# Substitutions in a minibinder against PFDN2

The target was the PFDN2 protein from Alveolata.

Target sequence: MAESSKEELTPQQVQATYQQIEKECSVMINKIAELEQELNEHALVIKAFDKVDSTRRCFRMVGGVLVERTVAEVRPAVESNLEKIQQAVNQLQEQLKKKTEQRTQFIQKYNLNQQKQAAPTPAPEADASSKGGGSVLV

Starting binder sequence: MSEEIEEFLKYYRQKLELLREVKAGKRRMSKDEVIDIFLEVASFFEYFMGLLREMPANSKEAEKFKKEVRKVMREAVRLFFEIIDEMDNS

Modelled complex:
């Protein structure tokens, strides 16, 4: 992004780039929400194991085959999967933070909040009206 | 793979209906049977979510199945706690 600071985008390129950034943010937000639901499901399974005798026979899917285990043997595998999902959420949250900062900088650089007011001003003084940069896109 | 997930959903939706009947007092089931159903659902949940997680990110079919498998798991966990807590308190 920094290497392209010497070139100005056309209005069509600005709109296309902005829409791509919005799409990428939306995809990340939806994925984070999905993974957080999966975290909750794994956490509930672990909590349910507390209600079951740790020596009780249970089964685990290994390579498409049900293998007899005990609750004590399966619990660590579920906990490990929970940790992997948590790490994925953390990584996506960091990526979303960076993409959101990119979006904010892009809005400010091209005065996109002023475009929504339908004020196509060529004068730099009109850019001072970018004080309306508090509008949230829905 | 989609046939396996559909058979899992069909089979365990029927098992969840049995658990709903137990909760409603319309069916008797041992604690061991309730636990077995829960553990089976949990096992298939882990397996299918793992497979579906490795599918292409833009697969609409995979996203649909993930939602359905998670819905079965959430219901199984809810019924497990409701039934087992009642049995443990009696």
């Amino acid at each position: 992004m920094a290497e392209s600071s010497k070139e100005e985008l056309t209005p069509q390129q600005v709109q296309a780039t902005y829409q791509q950034i919005e799409k990428e943010c939306s995809v990340m937000i939806n994925k984070i929400a999905e993974l957080e639901q999966e975290l909750n499901e794994h956490a509930l399974v672990i909590k349910a194991f507390d209600k079951v005798d740790s020596t009780r026979r249970c089964f685990r899917m290994v390579g498409g085959v049900l293998v007899e285990r005990t609750v004590a043997e399966v619990r660590p595998a579920v906990e490990s999967n929970l940790e992997k999902i948590q790490q994925a959420v953390n990584q996506l949250q960091e990526q979303l933070k960076k993409k959101t900062e990119q979006r904010t900088q892009f809005i400010q650089k091209y005065n996109l909040n002023q475009q929504k007011q339908a004020a196509p001003t060529p004068a730099p003084e009109a850019d001072a009206s970018s004080k309306g940069g508090g509008s949230v896109l829905v | 793979m989609s046939e396996e997930i559909e058979e899992f959903l069909k089979y365990y939706r029927q098992k969840l209906e049995l658990l709903r009947e137990v909760k409603a007092g319309k069916r008797r089931m041992s604690k061991d049977e309730v636990i077995d159903i829960f553990l089976e659902v949990a096992s298939f949940f882990e397996y299918f979510m793992g497979l579906l997680r490795e599918m292409p990110a833009n697969s609409k079919e995979a996203e649909k199945f993930k939602k359905e498998v998670r819905k079965v798991m959430r219901e199984a966990v809810r019924l497990f706690f409701e039934i087992i807590d009642e049995m443990d308190n009696s």

All structures and binding outcomes described here were computational predictions, not measurements.

## Step 1: D88E

Binder Asp88, in helix 3, formed a salt bridge with target Lys51. D88E was predicted to be neutral, so the starting sequence remained the working design. Glu88 made the same salt bridge, suggesting that either length of acidic side chain served equally well.

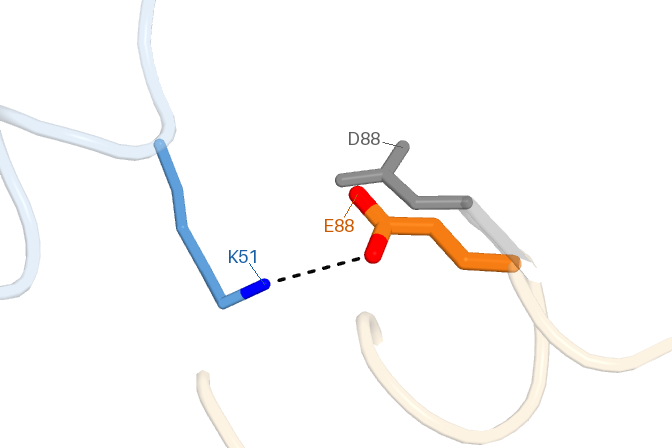
D88E beside target Lys51, with the old side chain in gray, the new one in orange and the target in blue. In every panel, a dashed line is a polar contact in that particular model; the description keeps to bonds found in a majority of the models.

## Step 2: F38Q and L39F

In binder helix 2, Phe38 rested against target Val45 and Ala48, and Leu39 against target Phe49 and Cys58. With F38Q and L39F, computed binding went up, and both entered the working design.

Gln38 only grazed target Ala48, whereas Phe39 reached target Ala48, Phe49, Val52 and Cys58. Binder Phe80 lost contact with target Val52. The new ring probably covered this hydrophobic patch more fully than leucine had, although neither substitution was tested alone.

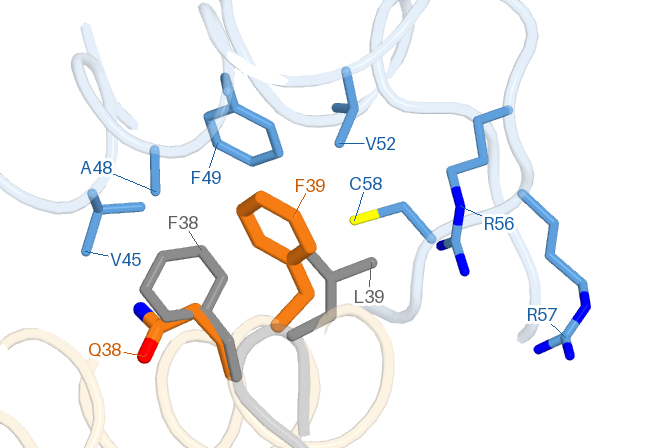
F38Q and L39F with target Val45, Ala48, Phe49, Val52 and Cys58.

## Step 3: Y47L and M73Y

Binder Tyr47 (helix 2) lay against target Met61, Gly63 and Gly64 and hydrogen-bonded to the Gly64 backbone. Binder Met73 (helix 3) touched target Glu41 and Val45. The variant greatly underperformed the working design in silico and was dropped.

Leu47 met target Arg60, Met61 and Leu66, while Tyr73 kept the methionine's partners. Among other shifts, binder Arg70 lost its hydrogen bond to target Gln37. Leaving the target's glycine loop, which a flat ring can approach closely, may have been costly, but so may the added bulk at position 73.

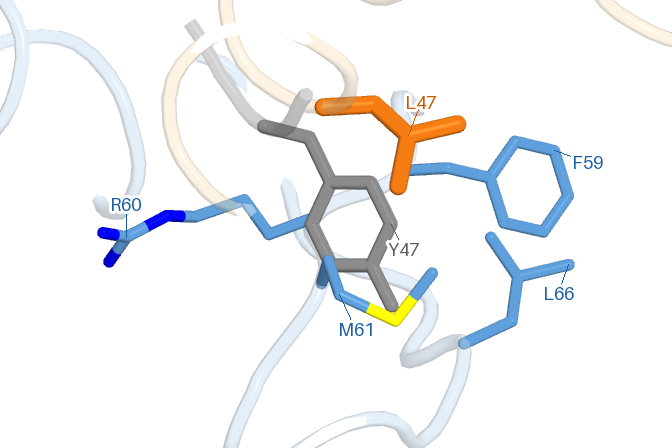
Y47L with target Phe59, Arg60, Met61 and Leu66, the old binder superimposed on the new pose.

## Step 4: I35M and R53E

In helix 2, binder Ile35 contacted target Val52 and Arg56, and binder Arg53 formed a salt bridge with target Glu38. Predicted binding was sharply reduced by I35M with R53E, and neither was kept. The variant could not be placed reliably on the target. Repulsion between the new glutamate and target Glu38 was a plausible cause, though the methionine may have contributed.

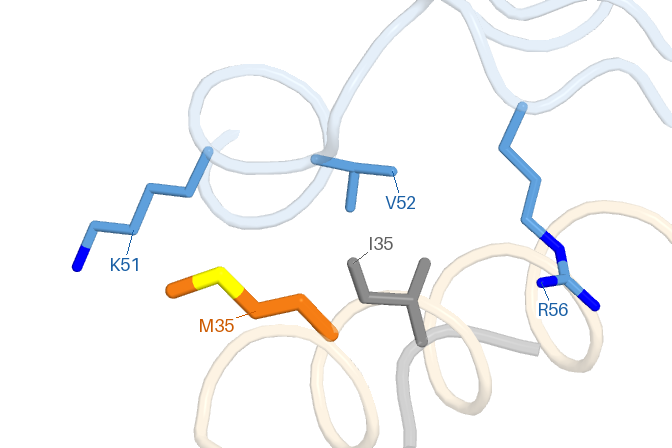
I35M with target Lys51, Val52 and Arg56.

## Step 5: F39L and E40W

F39L removed the binder ring that contacted target Ala48, Phe49, Val52 and Cys58, while E40W replaced its helix 2 neighbor, which touched target Leu66. The pair was predicted to be strongly deleterious and was discarded.

Leu39 touched target Phe49, Cys58 and Val71, and Trp40 found no stable partner. With binder Phe38 already gone, leucine may have left too much of the patch uncovered, but the tryptophan's effect was not separated.

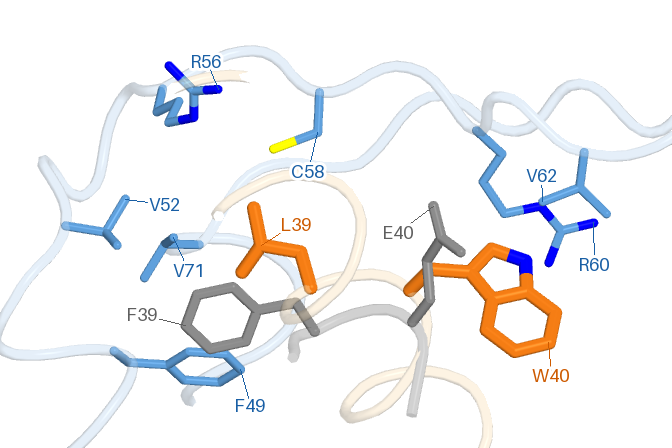
F39L and E40W with target Phe49, Val52, Cys58, Arg60 and Val71.

## Step 6: E40K and E46G

Binder Glu40 lay against target Leu66. Further along helix 2, Glu46 hydrogen-bonded to target His42 and Asn81 and pressed against target His42 and Val78. Computed binding went down steeply with E40K and E46G, and the working design stood.

No dependable complex emerged. Glycine removed a hydrogen-bonding side chain and tends to destabilize helices, which could explain the loss, as could the charge reversal at position 40.

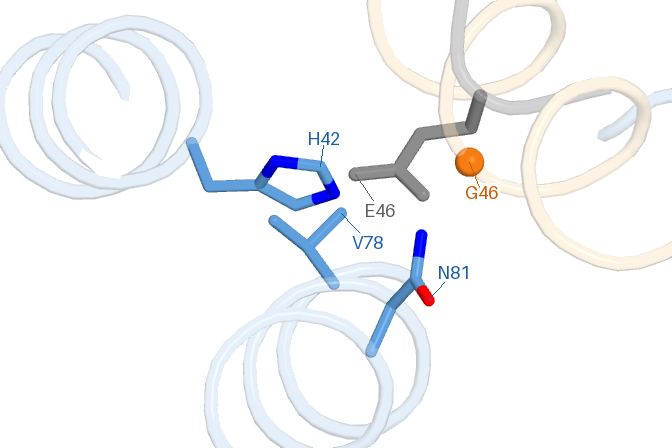
E46G with target His42, Val78 and Asn81.

## Step 7: I35M and Y47F

Binder Ile35 sat against target Val52 and Arg56, while binder Tyr47 touched target Met61 and the glycine loop, with a hydrogen bond to Gly64. I35M with Y47F underperformed by a wide margin in silico and was set aside.

The binder's placement was uncertain. Both variants containing Met35 had fared poorly, hinting at a preference for branched isoleucine, but neither that substitution nor the loss of the tyrosine hydroxyl was isolated.

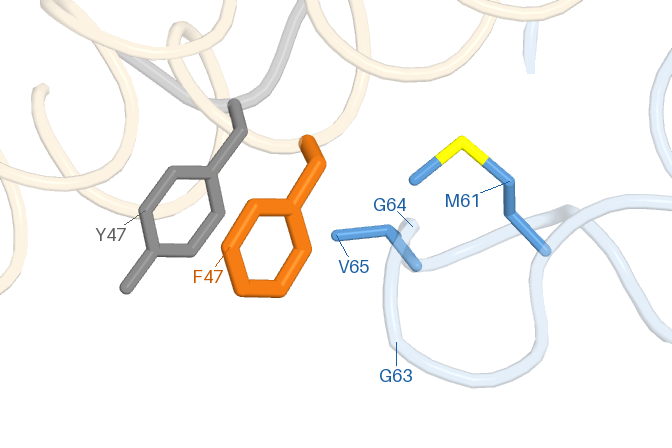
Y47F with target Met61, Gly63, Gly64 and Val65.

## Step 8: E46I

E46I put a branched hydrocarbon in place of the binder glutamate that hydrogen-bonded to target His42 and Asn81. Predicted binding was greatly reduced, so Glu46 stayed. Ile46 touched target Ala77 and Val78 but made neither hydrogen bond. Nonpolar contact apparently could not replace those polar interactions.

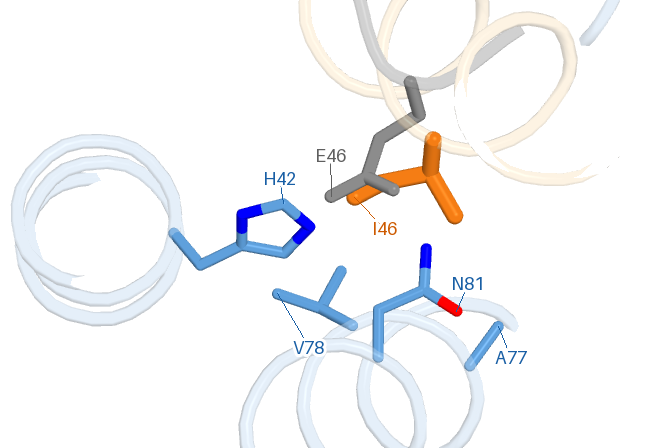
E46I with target His42, Ala77, Val78 and Asn81.

## Step 9: D32K and E46K

Both substitutions reversed charges in binder helix 2. Asp32 held target Arg56 through a salt bridge and a backbone hydrogen bond, and Glu46 engaged target His42 and Asn81. Computed binding went far down, and both lysines were rejected.

The modelled arrangement was too uncertain to assign contacts. Lys32 would likely repel target Arg56, and the Lys46 side chain could not accept hydrogen bonds, so either might have been responsible.

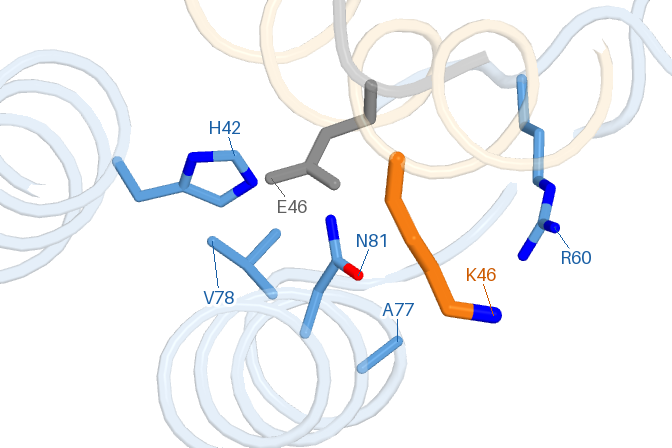
E46K with target His42, Arg60, Val78 and Asn81.

## Step 10: D36E and F80E

Binder Asp36 (helix 2) formed salt bridges with target Arg56 and Arg57, and binder Phe80 (helix 3) leaned on target Ala48 and Lys51. Together, D36E and F80E were predicted to be highly deleterious and were not adopted.

No reliable binding mode was found. Trading a ring for a charge beside target Ala48 seemed the harsher change, although the longer acid at position 36 might also have fitted the arginines poorly.

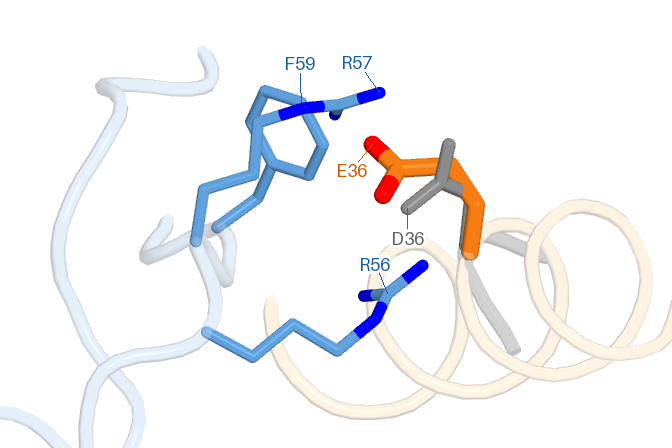
D36E with target Arg56, Arg57 and Phe59, the variant superimposed on the earlier design's pose.

## Step 11: E46Y

E46Y introduced an aromatic side chain where binder Glu46 met target His42, Val78 and Asn81. In silico, the variant severely underperformed the working design and was dropped. Its position on the target was unresolved. Tyrosine can form hydrogen bonds, but its ring was probably too bulky to reproduce the glutamate's geometry.

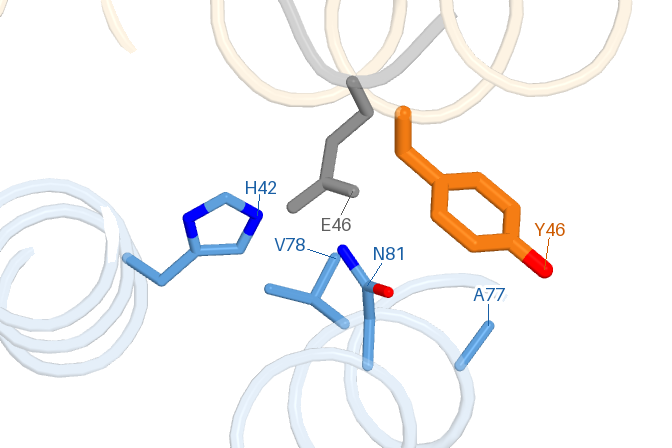
E46Y with target His42, Ala77, Val78 and Asn81.

## Step 12: V77F

Binder Val77, in helix 3, contacted target Leu44. V77F reduced predicted binding substantially, and valine was retained.

Phe77 reached target Leu44, Val45 and Ala48, but binder Met73 lost its packing against target Val45, as did binder Arg74 against target Glu41. The larger ring may have wedged the helices apart, gaining contacts at its neighbors' expense.

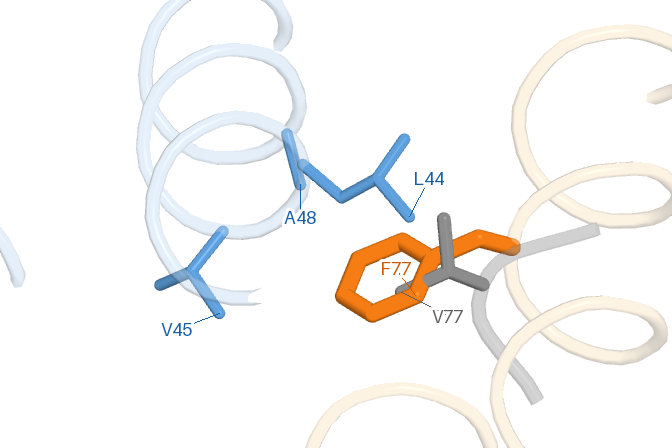
V77F with target Leu44, Val45 and Ala48.

## Step 13: F45D and F80A

This step removed two binder rings: Phe45 (helix 2), which lay on target Glu41 and His42, and Phe80 (helix 3), which lay on target Ala48 and Lys51. Computed binding went down sharply, and neither substitution was kept.

The prediction gave no trustworthy interface. Lost packing at either site, or repulsion between Asp45 and target Glu41, could have accounted for the result.

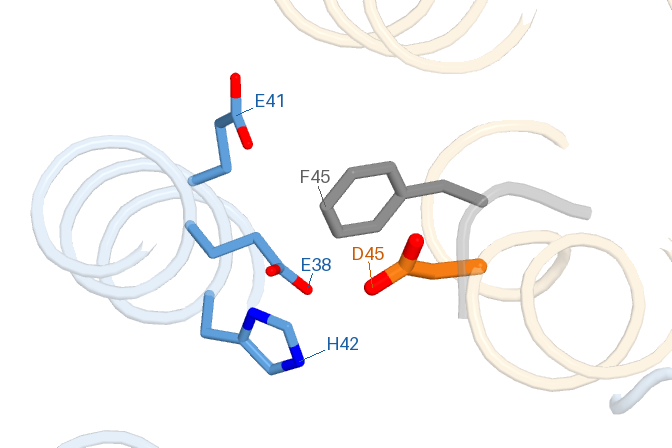
F45D with target Glu38, Glu41 and His42, the variant overlaid on the earlier design's pose.

## Step 14: E46L

E46L exchanged binder Glu46, the partner of target His42 and Asn81, for a nonpolar residue of similar size. It was predicted to be strongly deleterious and was discarded. No well-defined complex was obtained. Because leucine suits helices, the result pointed to the missing carboxylate or a poor fit rather than a weakened helix.

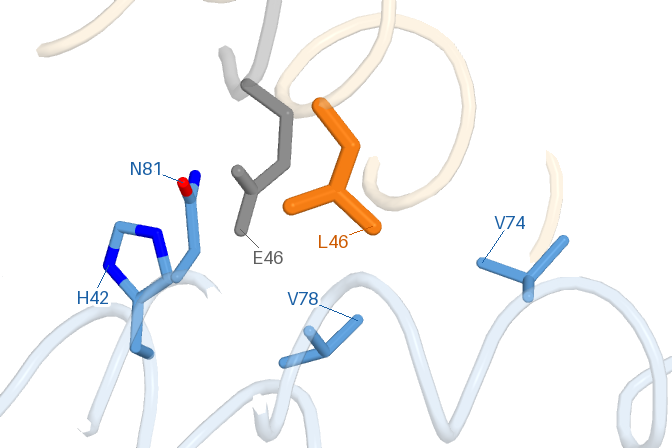
E46L with target His42, Val74, Val78 and Asn81.

## Step 15: E46A

E46A trimmed the binder side chain contacting target His42, Val78 and Asn81 to a methyl group. Predicted binding was reduced, though less than with the other replacements here, and Glu46 remained.

Ala46 touched target Val78 and made a backbone hydrogen bond with target Asn81, but no longer engaged His42. Binder Arg70 gained a salt bridge with target Glu34. A small, helix-favoring residue perhaps preserved the overall fit without replacing the glutamate's interactions.

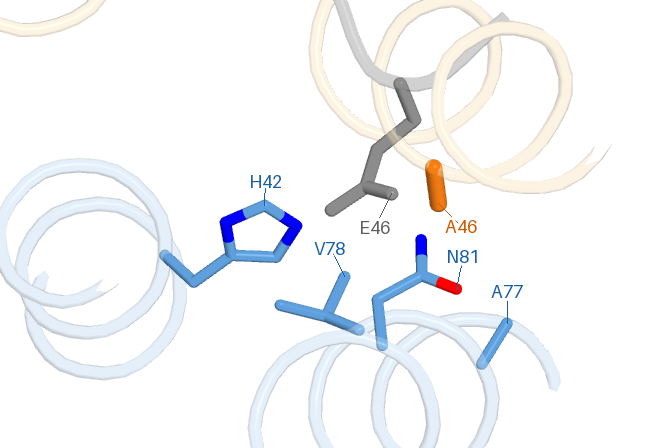
E46A with target His42, Ala77, Val78 and Asn81.

## Step 16: S43A and E46G

Binder Ser43 touched target Arg60, one turn of helix 2 from where Glu46 bonded to target His42 and Asn81. The double variant underperformed heavily in silico and was not carried forward.

Ala43 contacted target Val74 instead, and Gly46 made only a backbone hydrogen bond with target Asn81. Losing the glutamate probably let the helix shift, although the share due to S43A was unknown.

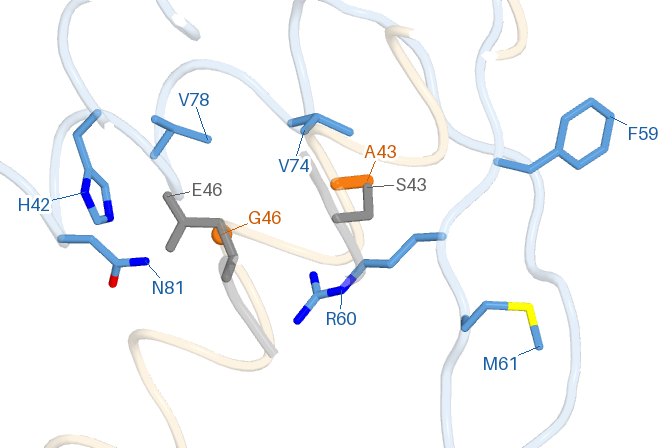
S43A and E46G with target His42, Arg60, Val74, Val78 and Asn81.

## Step 17: A42I

Binder Ala42, in helix 2, contacted target Val45. Predicted binding was improved by A42I, which joined the working design.

Ile42 kept that contact and extended to target Phe49, while binder Asp36, Phe39 and Ser43 all gained contact with target Phe59. The larger side chain likely filled spare hydrophobic space and helped settle helix 2 against the target strand.

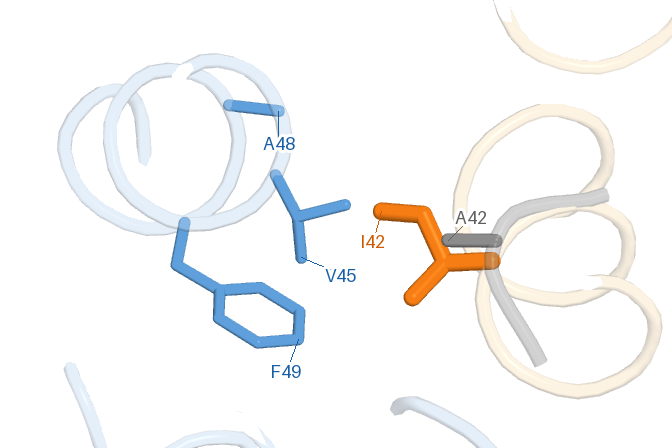
A42I with target Val45, Ala48 and Phe49.

## Step 18: E40M and A57P

Binder Glu40 now rested on target Phe59 and Leu66, whereas binder Ala57, in a loop, had no persistent target contact. E40M with A57P left predicted binding essentially unchanged, and neither was adopted.

Met40 kept the same partners, and Pro57 gained none. Binder Glu46 lost its packing against target His42 and Val78 but kept its hydrogen bonds, and binder Tyr47 lost its hydrogen bond to target Gly64. These losses were apparently minor or offset.

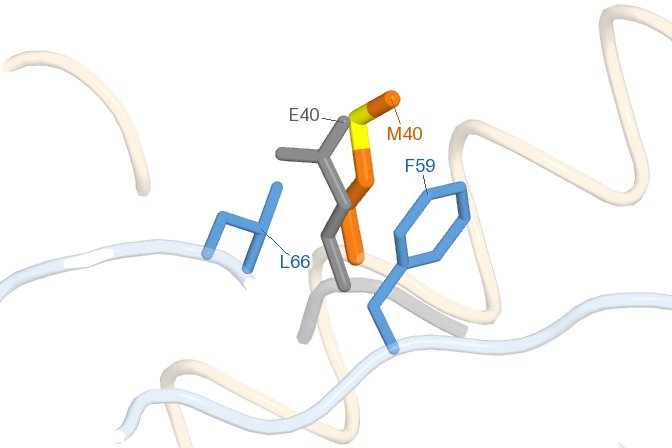
E40M with target Phe59 and Leu66.

## Step 19: E40M

E40M alone replaced the binder glutamate beside target Phe59 and Leu66. It was predicted to be neutral, and the working design kept Glu40.

Met40 again touched both residues, suggesting that this contact needed no charge. The packing of binder Glu46 on target His42 and the hydrogen bond from binder Tyr47 to target Gly64 were again absent. Comparison with step 18 implied that A57P had little effect.

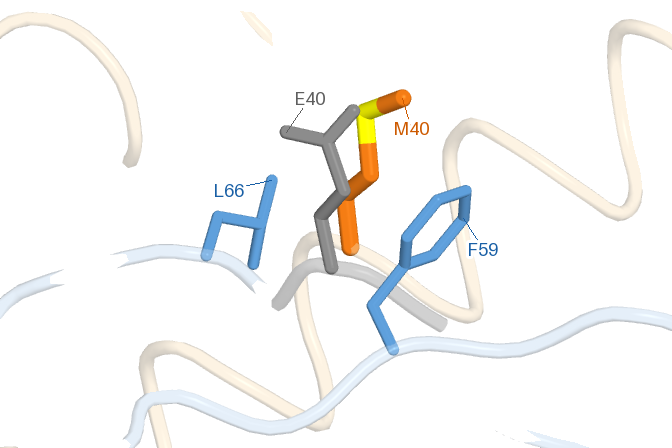
The single substitution E40M with target Phe59 and Leu66.

## The final design

The best design was the one from step 17, carrying F38Q, L39F and A42I. It far outperformed the starting binder in silico, and its interface was predicted with confidence.

Final binder sequence: MSEEIEEFLKYYRQKLELLREVKAGKRRMSKDEVIDIQFEVISFFEYFMGLLREMPANSKEAEKFKKEVRKVMREAVRLFFEIIDEMDNS

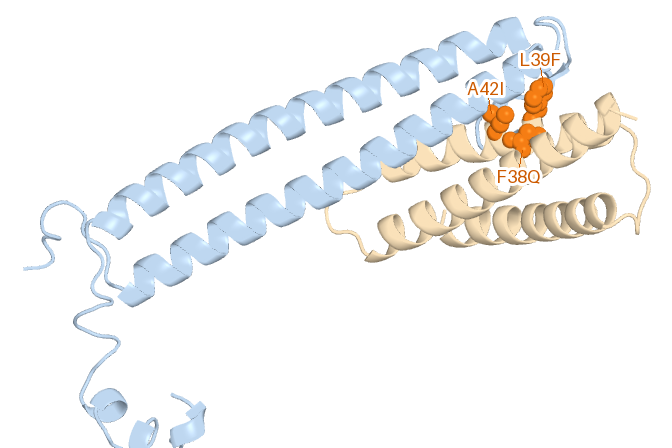
The whole final complex, with the target in pale blue, the binder in pale orange and side chains that differ from the start as orange spheres.

## What the predictions favored

The predictions favored a well-filled hydrophobic center on binder helix 2, with an aromatic ring at position 39 against target Ala48, Phe49, Val52, Cys58, Phe59 and Val71, and isoleucine at 42 against target Val45 and Phe49. Binder Ile35, Phe45 and Tyr47 extended this surface. On helix 3, compact Val77 suited target Leu44, while binder Phe80 and Phe81 covered target Ala48 and Lys51.

The clearest polar preference was for binder Glu46, hydrogen-bonded to target His42 and Asn81. Complementary charges surrounded the center: binder Asp32 and Asp36 faced target Arg56, binder Arg53 faced target Glu38, binder Arg70 and Arg74 faced target Glu41, and binder Asp85 faced target Lys51. Methionine at binder position 40 and glutamate at 88 were tolerated without benefit.

The predictions argued most directly against replacing Glu46 or putting a bulky ring at position 77. They also disfavored reversing paired charges, placing methionine at 35 and removing the rings at 39, 45, 47 or 80, although that evidence came only from combined substitutions.